The target is TolA, a cell envelope integrity inner membrane protein from Serratia.

Target sequence: MPLLRNATTALLAALSLTACHSNSPEPKRTGVAITDYYHDVTNAILTETIIKDSYYGQECSMSISLNRQGKVTDINNVKGFTPLCEAGMTAVFSAEIPAPPDEKTYATFKKLVIVFQPQRT

Starting nanobody, numbered sequentially along the chain: QVQLVESGGGLVQAGGSLRLSCAASGFTFSDKNMAWYRQAPGKEREWVAAISSSGDVTKYADSVKGRFTISRDNAKNTVYLQMNSLKPEDTAVYYCYVYGSSGYWGQGTQVTVSA

Modelled complex:
């Protein structure tokens, strides 16, 4: 499964319809800061993402920038199904993204691409 | 207790301008991203504009880009919507919204744009 080629950090998020139903197990912390922070960012955004029936089979991608405190400092390149993109921006603006734990992790995640791609399971 | 109180709505002729204000209380305003939504009669509430907590990021619905400007004053706990070149299609109740896990709505202010 290829990740986005031209992003410094790429998040490929495939949202399942069963979100919120099974309370997916929180991933165990691996002790690797970049891996653990990837999951923290993904979980913060997914927690705030609301999927309606009309979004399944649709896609929205966007680029976001974070500062050293985990605050969103830019959203651009928003492309896709307009209602899903609005829901995605709402999730990004609602999310409590933790601060990157160190400068190496910040450098990796200061710019990232998010793809919202809800699928029926 | 979060409160968002919109003001500045009214009746205006097409081509005119209005400035909406939303006074916020009950939370740390400078930490929160904010938005404006609107709801026309018989339609679902639609997003209009959003602004980040610092004010550095602004986003607009395509229908209002170039005509509307969102801004905020963190010293006054207030978010604004400057609406220029108003069209009858902009007629709606305009709502202030604060983003978060339990997002909150204002009670709305009516904007009516006559032909």

All structures and outcomes here come from computational prediction, and none has been checked by experiment.

## A50→R

What happens when the binder's CDR2 takes A50→R? The mutation is predicted to be very damaging. A50 rests against F93, on a helix of the target, and with arginine no reliable complex is modelled. A long, charged side chain probably cannot fit where a methyl group meets an aromatic ring. The starting design remains the parent, the running best on which each variant is built.

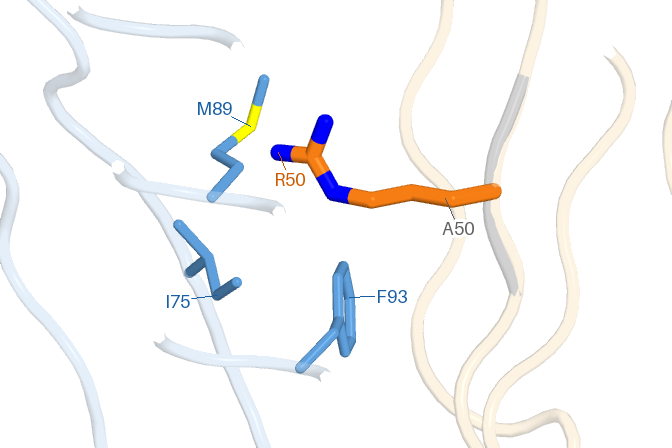
A50→R on the parent's pose near target I75, M89 and F93, with the old side chain gray, the new one orange and the target's residues blue. Here and below, any dashes link polar atoms that lie close in one sampled model; the description keeps to bonds found in a majority of the models.

## N33→Q + Y99→I

How does the binder fare with N33→Q in CDR1 and Y99→I in CDR3? Predicted affinity decreases sharply. N33 packs against target F93 and hydrogen bonds to its backbone, while Y99 lies against T90 and F93. The variant finds no convincing placement. Either the longer amide or the missing ring could be responsible.

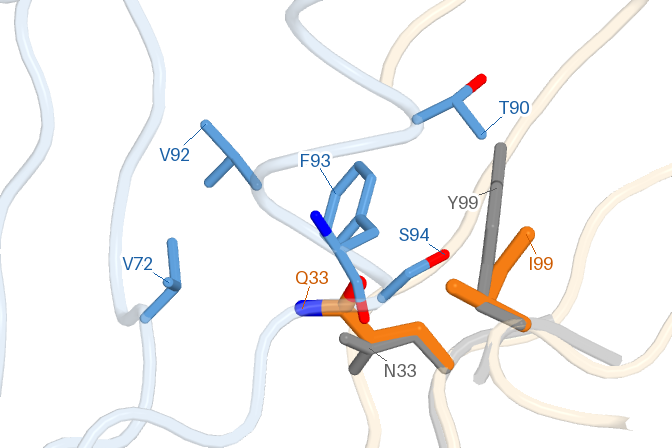
N33→Q + Y99→I on the parent's pose, near target T90, F93 and S94.

## N33→R + G100→D

Can the binder take on two charges, with N33→R + G100→D? This variant is expected to be a far weaker binder, and its docking is uncertain. In the parent, N33 holds target F93, and the backbone of G100 in CDR3 hydrogen bonds to target S94. Arginine may be too long, or aspartate may restrict a loop that needs glycine's flexibility.

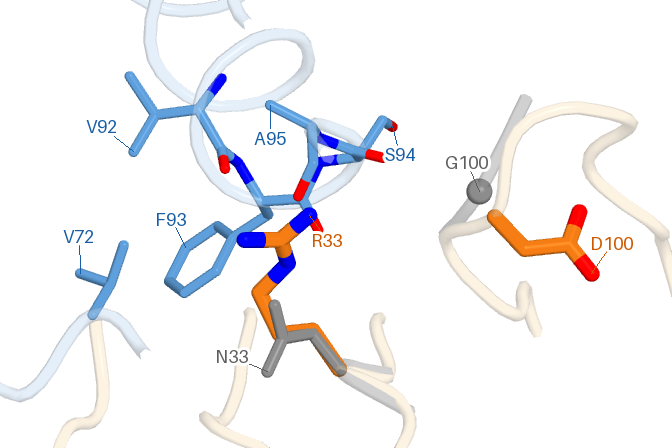
N33→R + G100→D on the parent's pose, near target V72, F93 and S94.

## S54→D + V57→L

What does S54→D + V57→L do in CDR2? The pair is predicted to be advantageous. V57 touches T73 and D74 on a target strand, whereas leucine keeps D74 and reaches F93. Binder Y37 also gains a hydrogen bond to target T90. Position 54 has no lasting contact before or after, so leucine's longer hydrophobic reach is the likelier cause, though it is not tested alone. This variant becomes the parent.

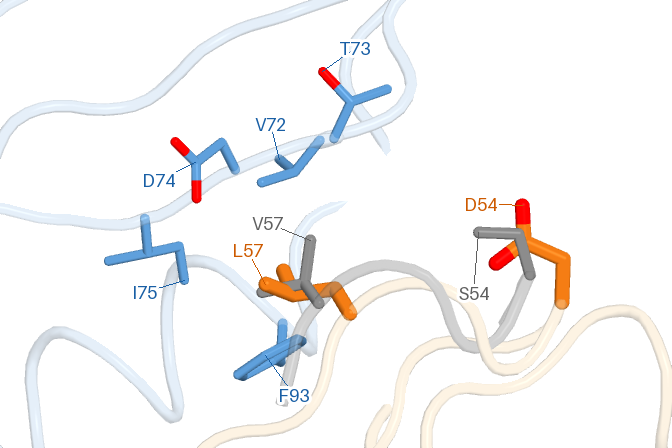
S54→D + V57→L, with target V72, T73, D74, I75 and F93.

## S52→N + S102→R

What comes of S52→N in CDR2 together with S102→R in CDR3? Predicted affinity increases. Neither serine holds a steady contact, and R102 makes none either, but N52 hydrogen bonds to the backbone of target V72. Binder K59 now packs against F93, while the binder's Y37 loses its bond to T90 and its Y99 loses contact with S94. The amide's extra reach may help, but the two mutations cannot be separated. Both are carried forward.

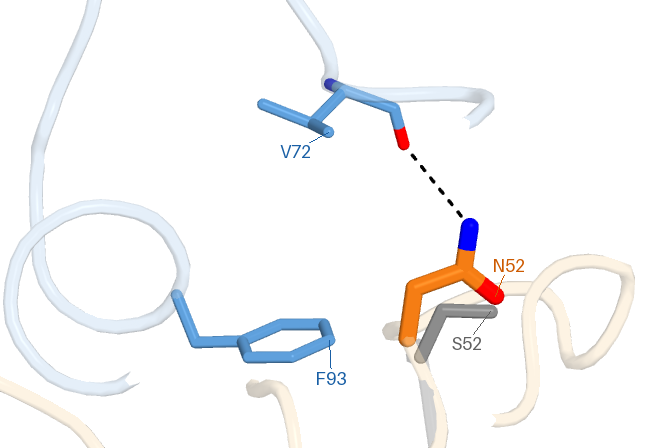
S52→N, with target V72 and F93.

## A50→D + G100→F

Does A50→D + G100→F suit the target's helix? It is predicted to impair binding severely. The parent's A50 touches target F93 and its G100 bonds to S94, but the variant has no dependable binding mode. Burying a carboxylate against a ring is usually costly, and phenylalanine may crowd CDR3, so either could be the cause.

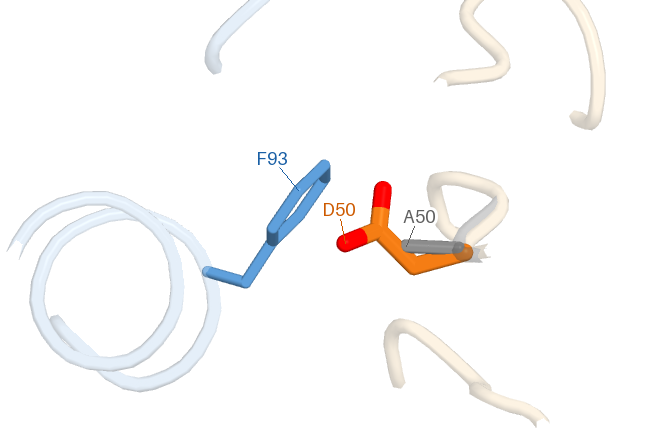
A50→D on the parent's pose, beside target F93.

## N33→A + Y99→W

What if one side chain shrinks and another grows, in N33→A + Y99→W? A much weaker binder is expected, with no trustworthy complex. Alanine lacks the amide with which N33 can bond to the backbone of target F93. Tryptophan stays aromatic but may be too broad for the space Y99 fills against T90 and F93.

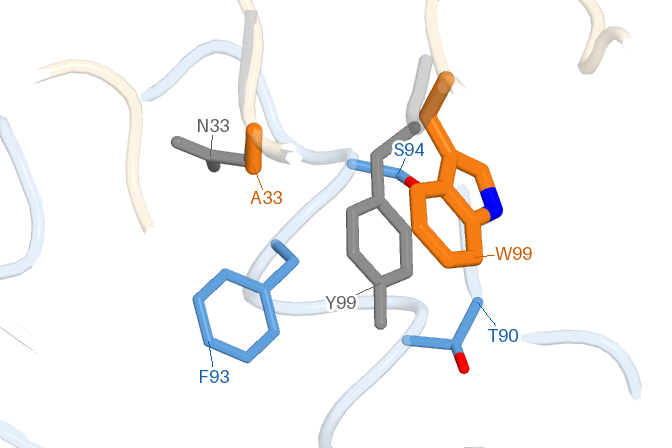
N33→A + Y99→W on the parent's pose, near target T90, F93 and S94.

## N33→P

How does N33→P fare alone? It is predicted to be very harmful. The packing and hydrogen bond between N33 and target F93 give way to an unresolved placement. Proline cannot donate a hydrogen bond and may also distort CDR1. This single mutation shows that position 33 is sensitive in its own right.

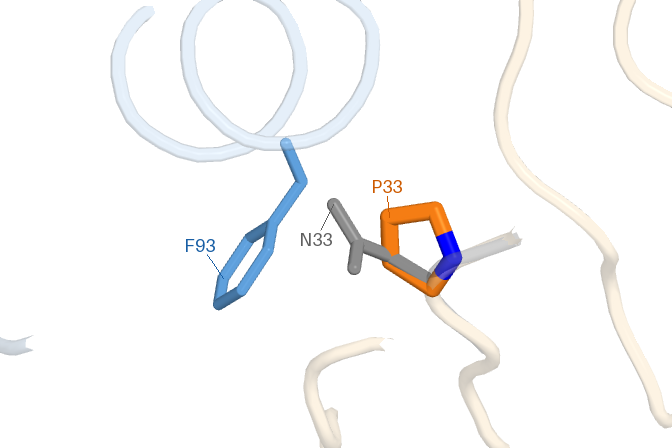
N33→P on the parent's pose, beside target F93.

## Y99→F

What does removing one hydroxyl, with Y99→F, do? It is predicted to improve binding. Tyrosine packs against target T90 and F93, while phenylalanine packs against F93 and S94. In the binder's framework, W47 gains contact with T90, and D62 touches and hydrogen bonds to T82.

In exchange, binder N52 and S101 lose their hydrogen bonds to target V72 and E48, and L57 loses a contact with T73. The plain ring seems to let the binder settle better along the helix, which apparently outweighs those losses. This is the new parent.

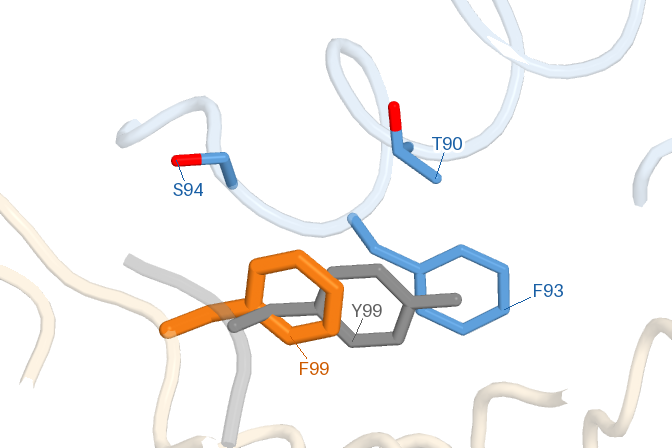
Y99→F, with target T90, F93 and S94.

## L57→I + K59→Q

How does CDR2 respond to L57→I + K59→Q? Predicted affinity falls steeply, and no clear binding mode emerges. In the parent, L57 spans target V72, D74, I75 and F93. K59 hydrogen bonds to the backbone of I75 and lays its carbon chain against I75, M89 and F93. Isoleucine branches earlier and glutamine is shorter and uncharged, so either may spoil the fit.

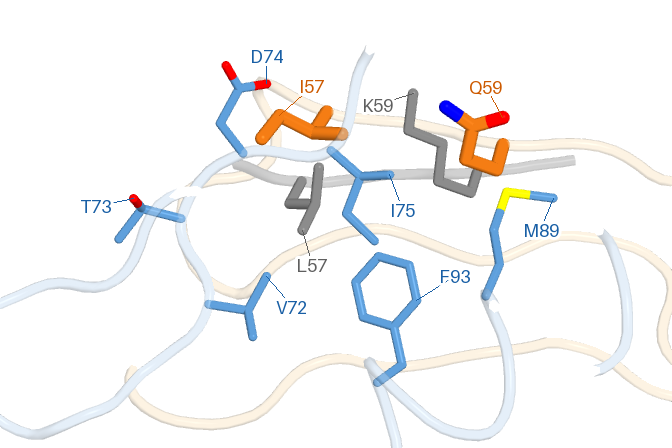
L57→I + K59→Q, with target V72, D74, I75, M89 and F93.

## L57→S + F99→Y

What follows from adding two hydroxyls, with L57→S + F99→Y? The combination is predicted to be highly damaging. Serine touches and hydrogen bonds to target D74 but gives up leucine's contacts with V72, I75 and F93. Tyrosine adds T90 to the ring's contacts. The binder shifts, taking its W47 off T90 and its K59 off M89 and F93. One new hydrogen bond seems a poor trade for hydrophobic packing, although the return to tyrosine probably contributes too.

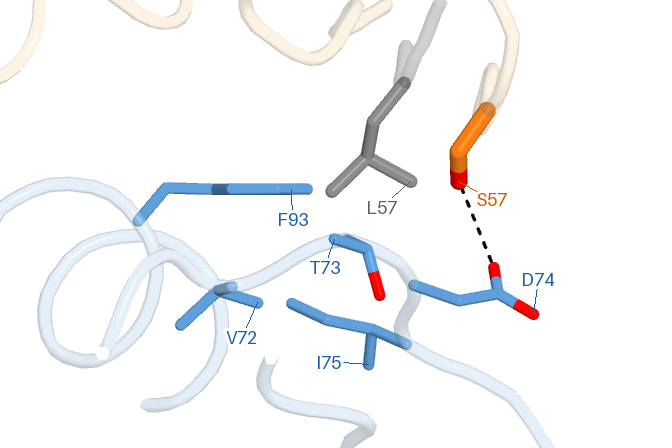
L57→S, with target V72, T73, D74, I75 and F93.

## L57→Q

Can glutamine stand in for leucine, as L57→Q? This variant is expected to bind far more weakly. Leucine's packing against target V72, D74, I75 and F93 is replaced by no credible interface. The side chains are similar in size, which suggests that this mostly hydrophobic patch disfavors a polar tip.

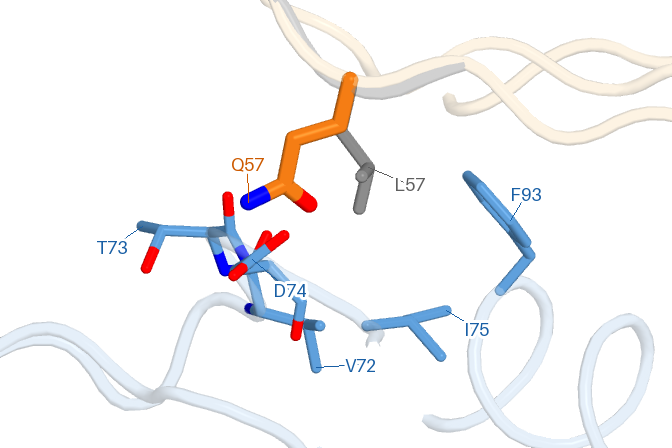
L57→Q on the parent's pose, near target V72, D74, I75 and F93.

## I51→K + F99→Y

What is the effect of I51→K in CDR2 with F99→Y? Predicted affinity drops a long way. I51 only grazes target F93, and lysine makes no steady contact. Tyrosine again adds T90, while binder W47 again loses it. Binder Y37 and S101 regain hydrogen bonds to T90 and E48, but K59 stops packing on I75 and D62 loses its bond to T82. Tyrosine seems to undo the earlier gain, and lysine may also unsettle CDR2.

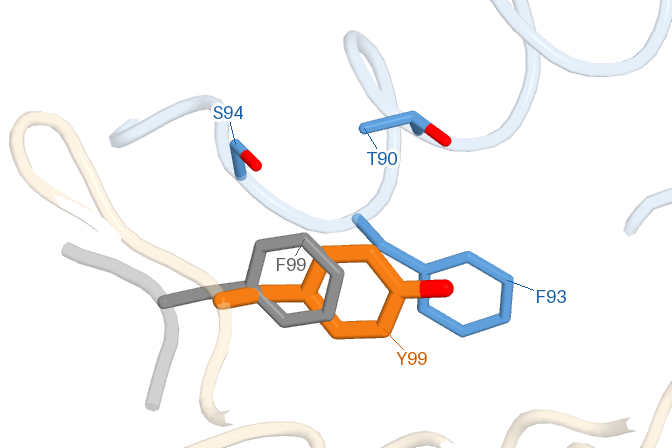
F99→Y, with target T90, F93 and S94.

## S101→D

How does CDR3 take S101→D? The mutation is predicted to be strongly harmful, leaving the binder's position in doubt. In the parent, the backbone of S101 hydrogen bonds to E96 in a target loop. Aspartate would bring a negative charge close to that glutamate, so repulsion is a plausible explanation.

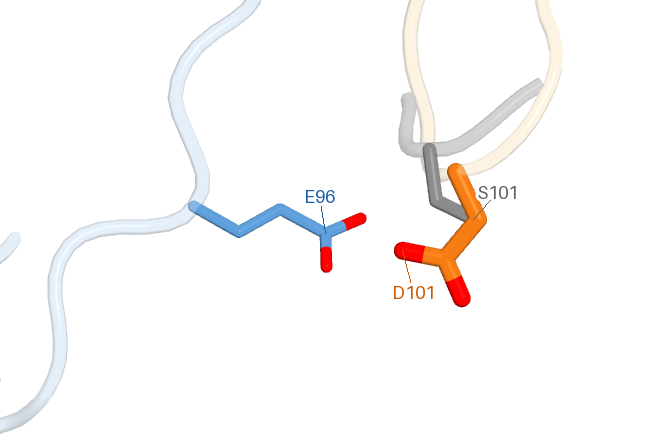
S101→D on the parent's pose, beside target E96.

## I51→Y

What does an aromatic ring bring, with I51→Y? It is predicted to impair binding greatly, and no reliable complex forms in the model. Isoleucine's faint contact with target F93 does not explain this. Position 51 usually points into a nanobody's core, so tyrosine may disturb the support for CDR2.

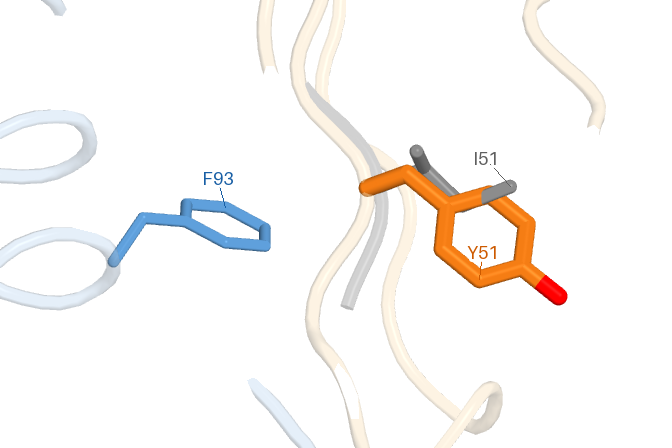
I51→Y on the parent's pose, near target F93.

## L57→H + K59→R

What about L57→H + K59→R, which keeps the positive charge at 59? The variant is expected to be a much weaker binder, with no settled placement. Both original residues pack against target I75 and F93. Histidine is more polar than leucine, and arginine's broad tip may not reproduce lysine's bond to the I75 backbone. Either could account for the loss.

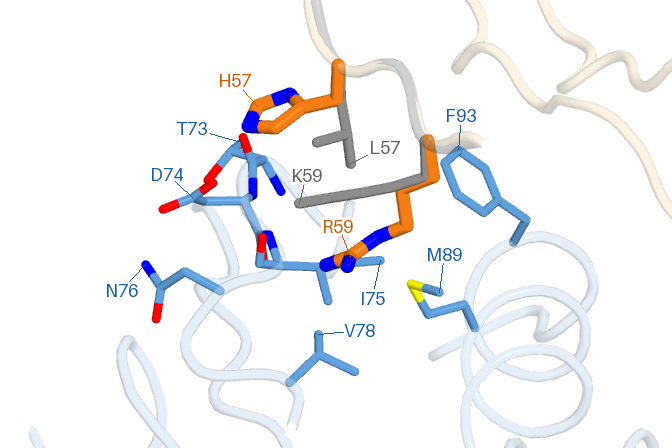
L57→H + K59→R on the parent's pose, near target D74, I75, M89 and F93.

## N33→W + S101→F

How do two aromatics, N33→W + S101→F, fare? They are predicted to be very damaging. The parent's hydrogen bonds from N33 to target F93 and from S101 to E96 give way to an uncertain complex. Large rings probably crowd sites that suit small polar residues, though their separate effects are unknown.

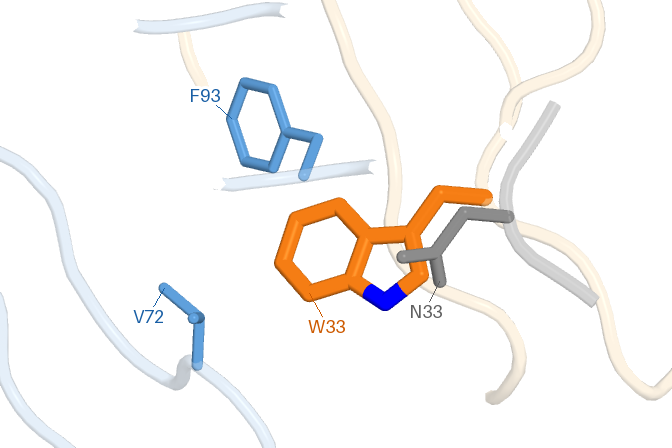
N33→W, with target V72 and F93.

## What the target wants

The best design carries S52→N + S54→D + V57→L + Y99→F + S102→R. It is expected to be a far stronger binder than the starting design, and its interface is modelled with confidence.

Final sequence: QVQLVESGGGLVQAGGSLRLSCAASGFTFSDKNMAWYRQAPGKEREWVAAINSDGDLTKYADSVKGRFTISRDNAKNTVYLQMNSLKPEDTAVYYCYVFGSRGYWGQGTQVTVSA

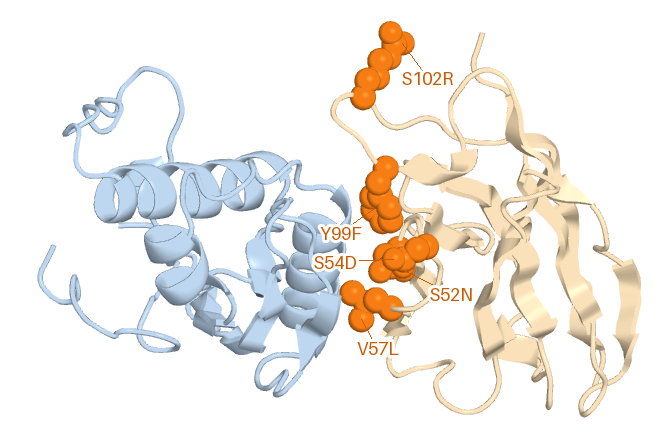
The final complex, with the target pale blue, the binder pale orange and the side chains that differ from the start as orange spheres.

The predictions favor a binder that closes around target F93 with five residues. These are a short amide at 33 that also bonds to the F93 backbone, a small alanine at 50, a hydrophobic leucine at 57, a lysine at 59 that bonds to the I75 backbone, and a ring without a hydroxyl at 99. The support for K59, like that for keeping G100, comes only from paired mutations.

Around this center, binder W47 covers target E86, M89 and T90. Binder D62 bonds to T82 and, through its backbone, to E86, despite their like charges. Binder E44 forms a salt bridge with target K52, and the small, neutral S101 bonds to E96. N52, D54 and R102 make no steady contact in the final model, so their individual value is uncertain.

The predictions argue against replacing N33 or I51, putting bulk or charge at 50, placing polar side chains at 57, or bringing an acid near target E96. Overall, they favor a close hydrophobic fit around F93 over extra hydrogen bonds at the edges.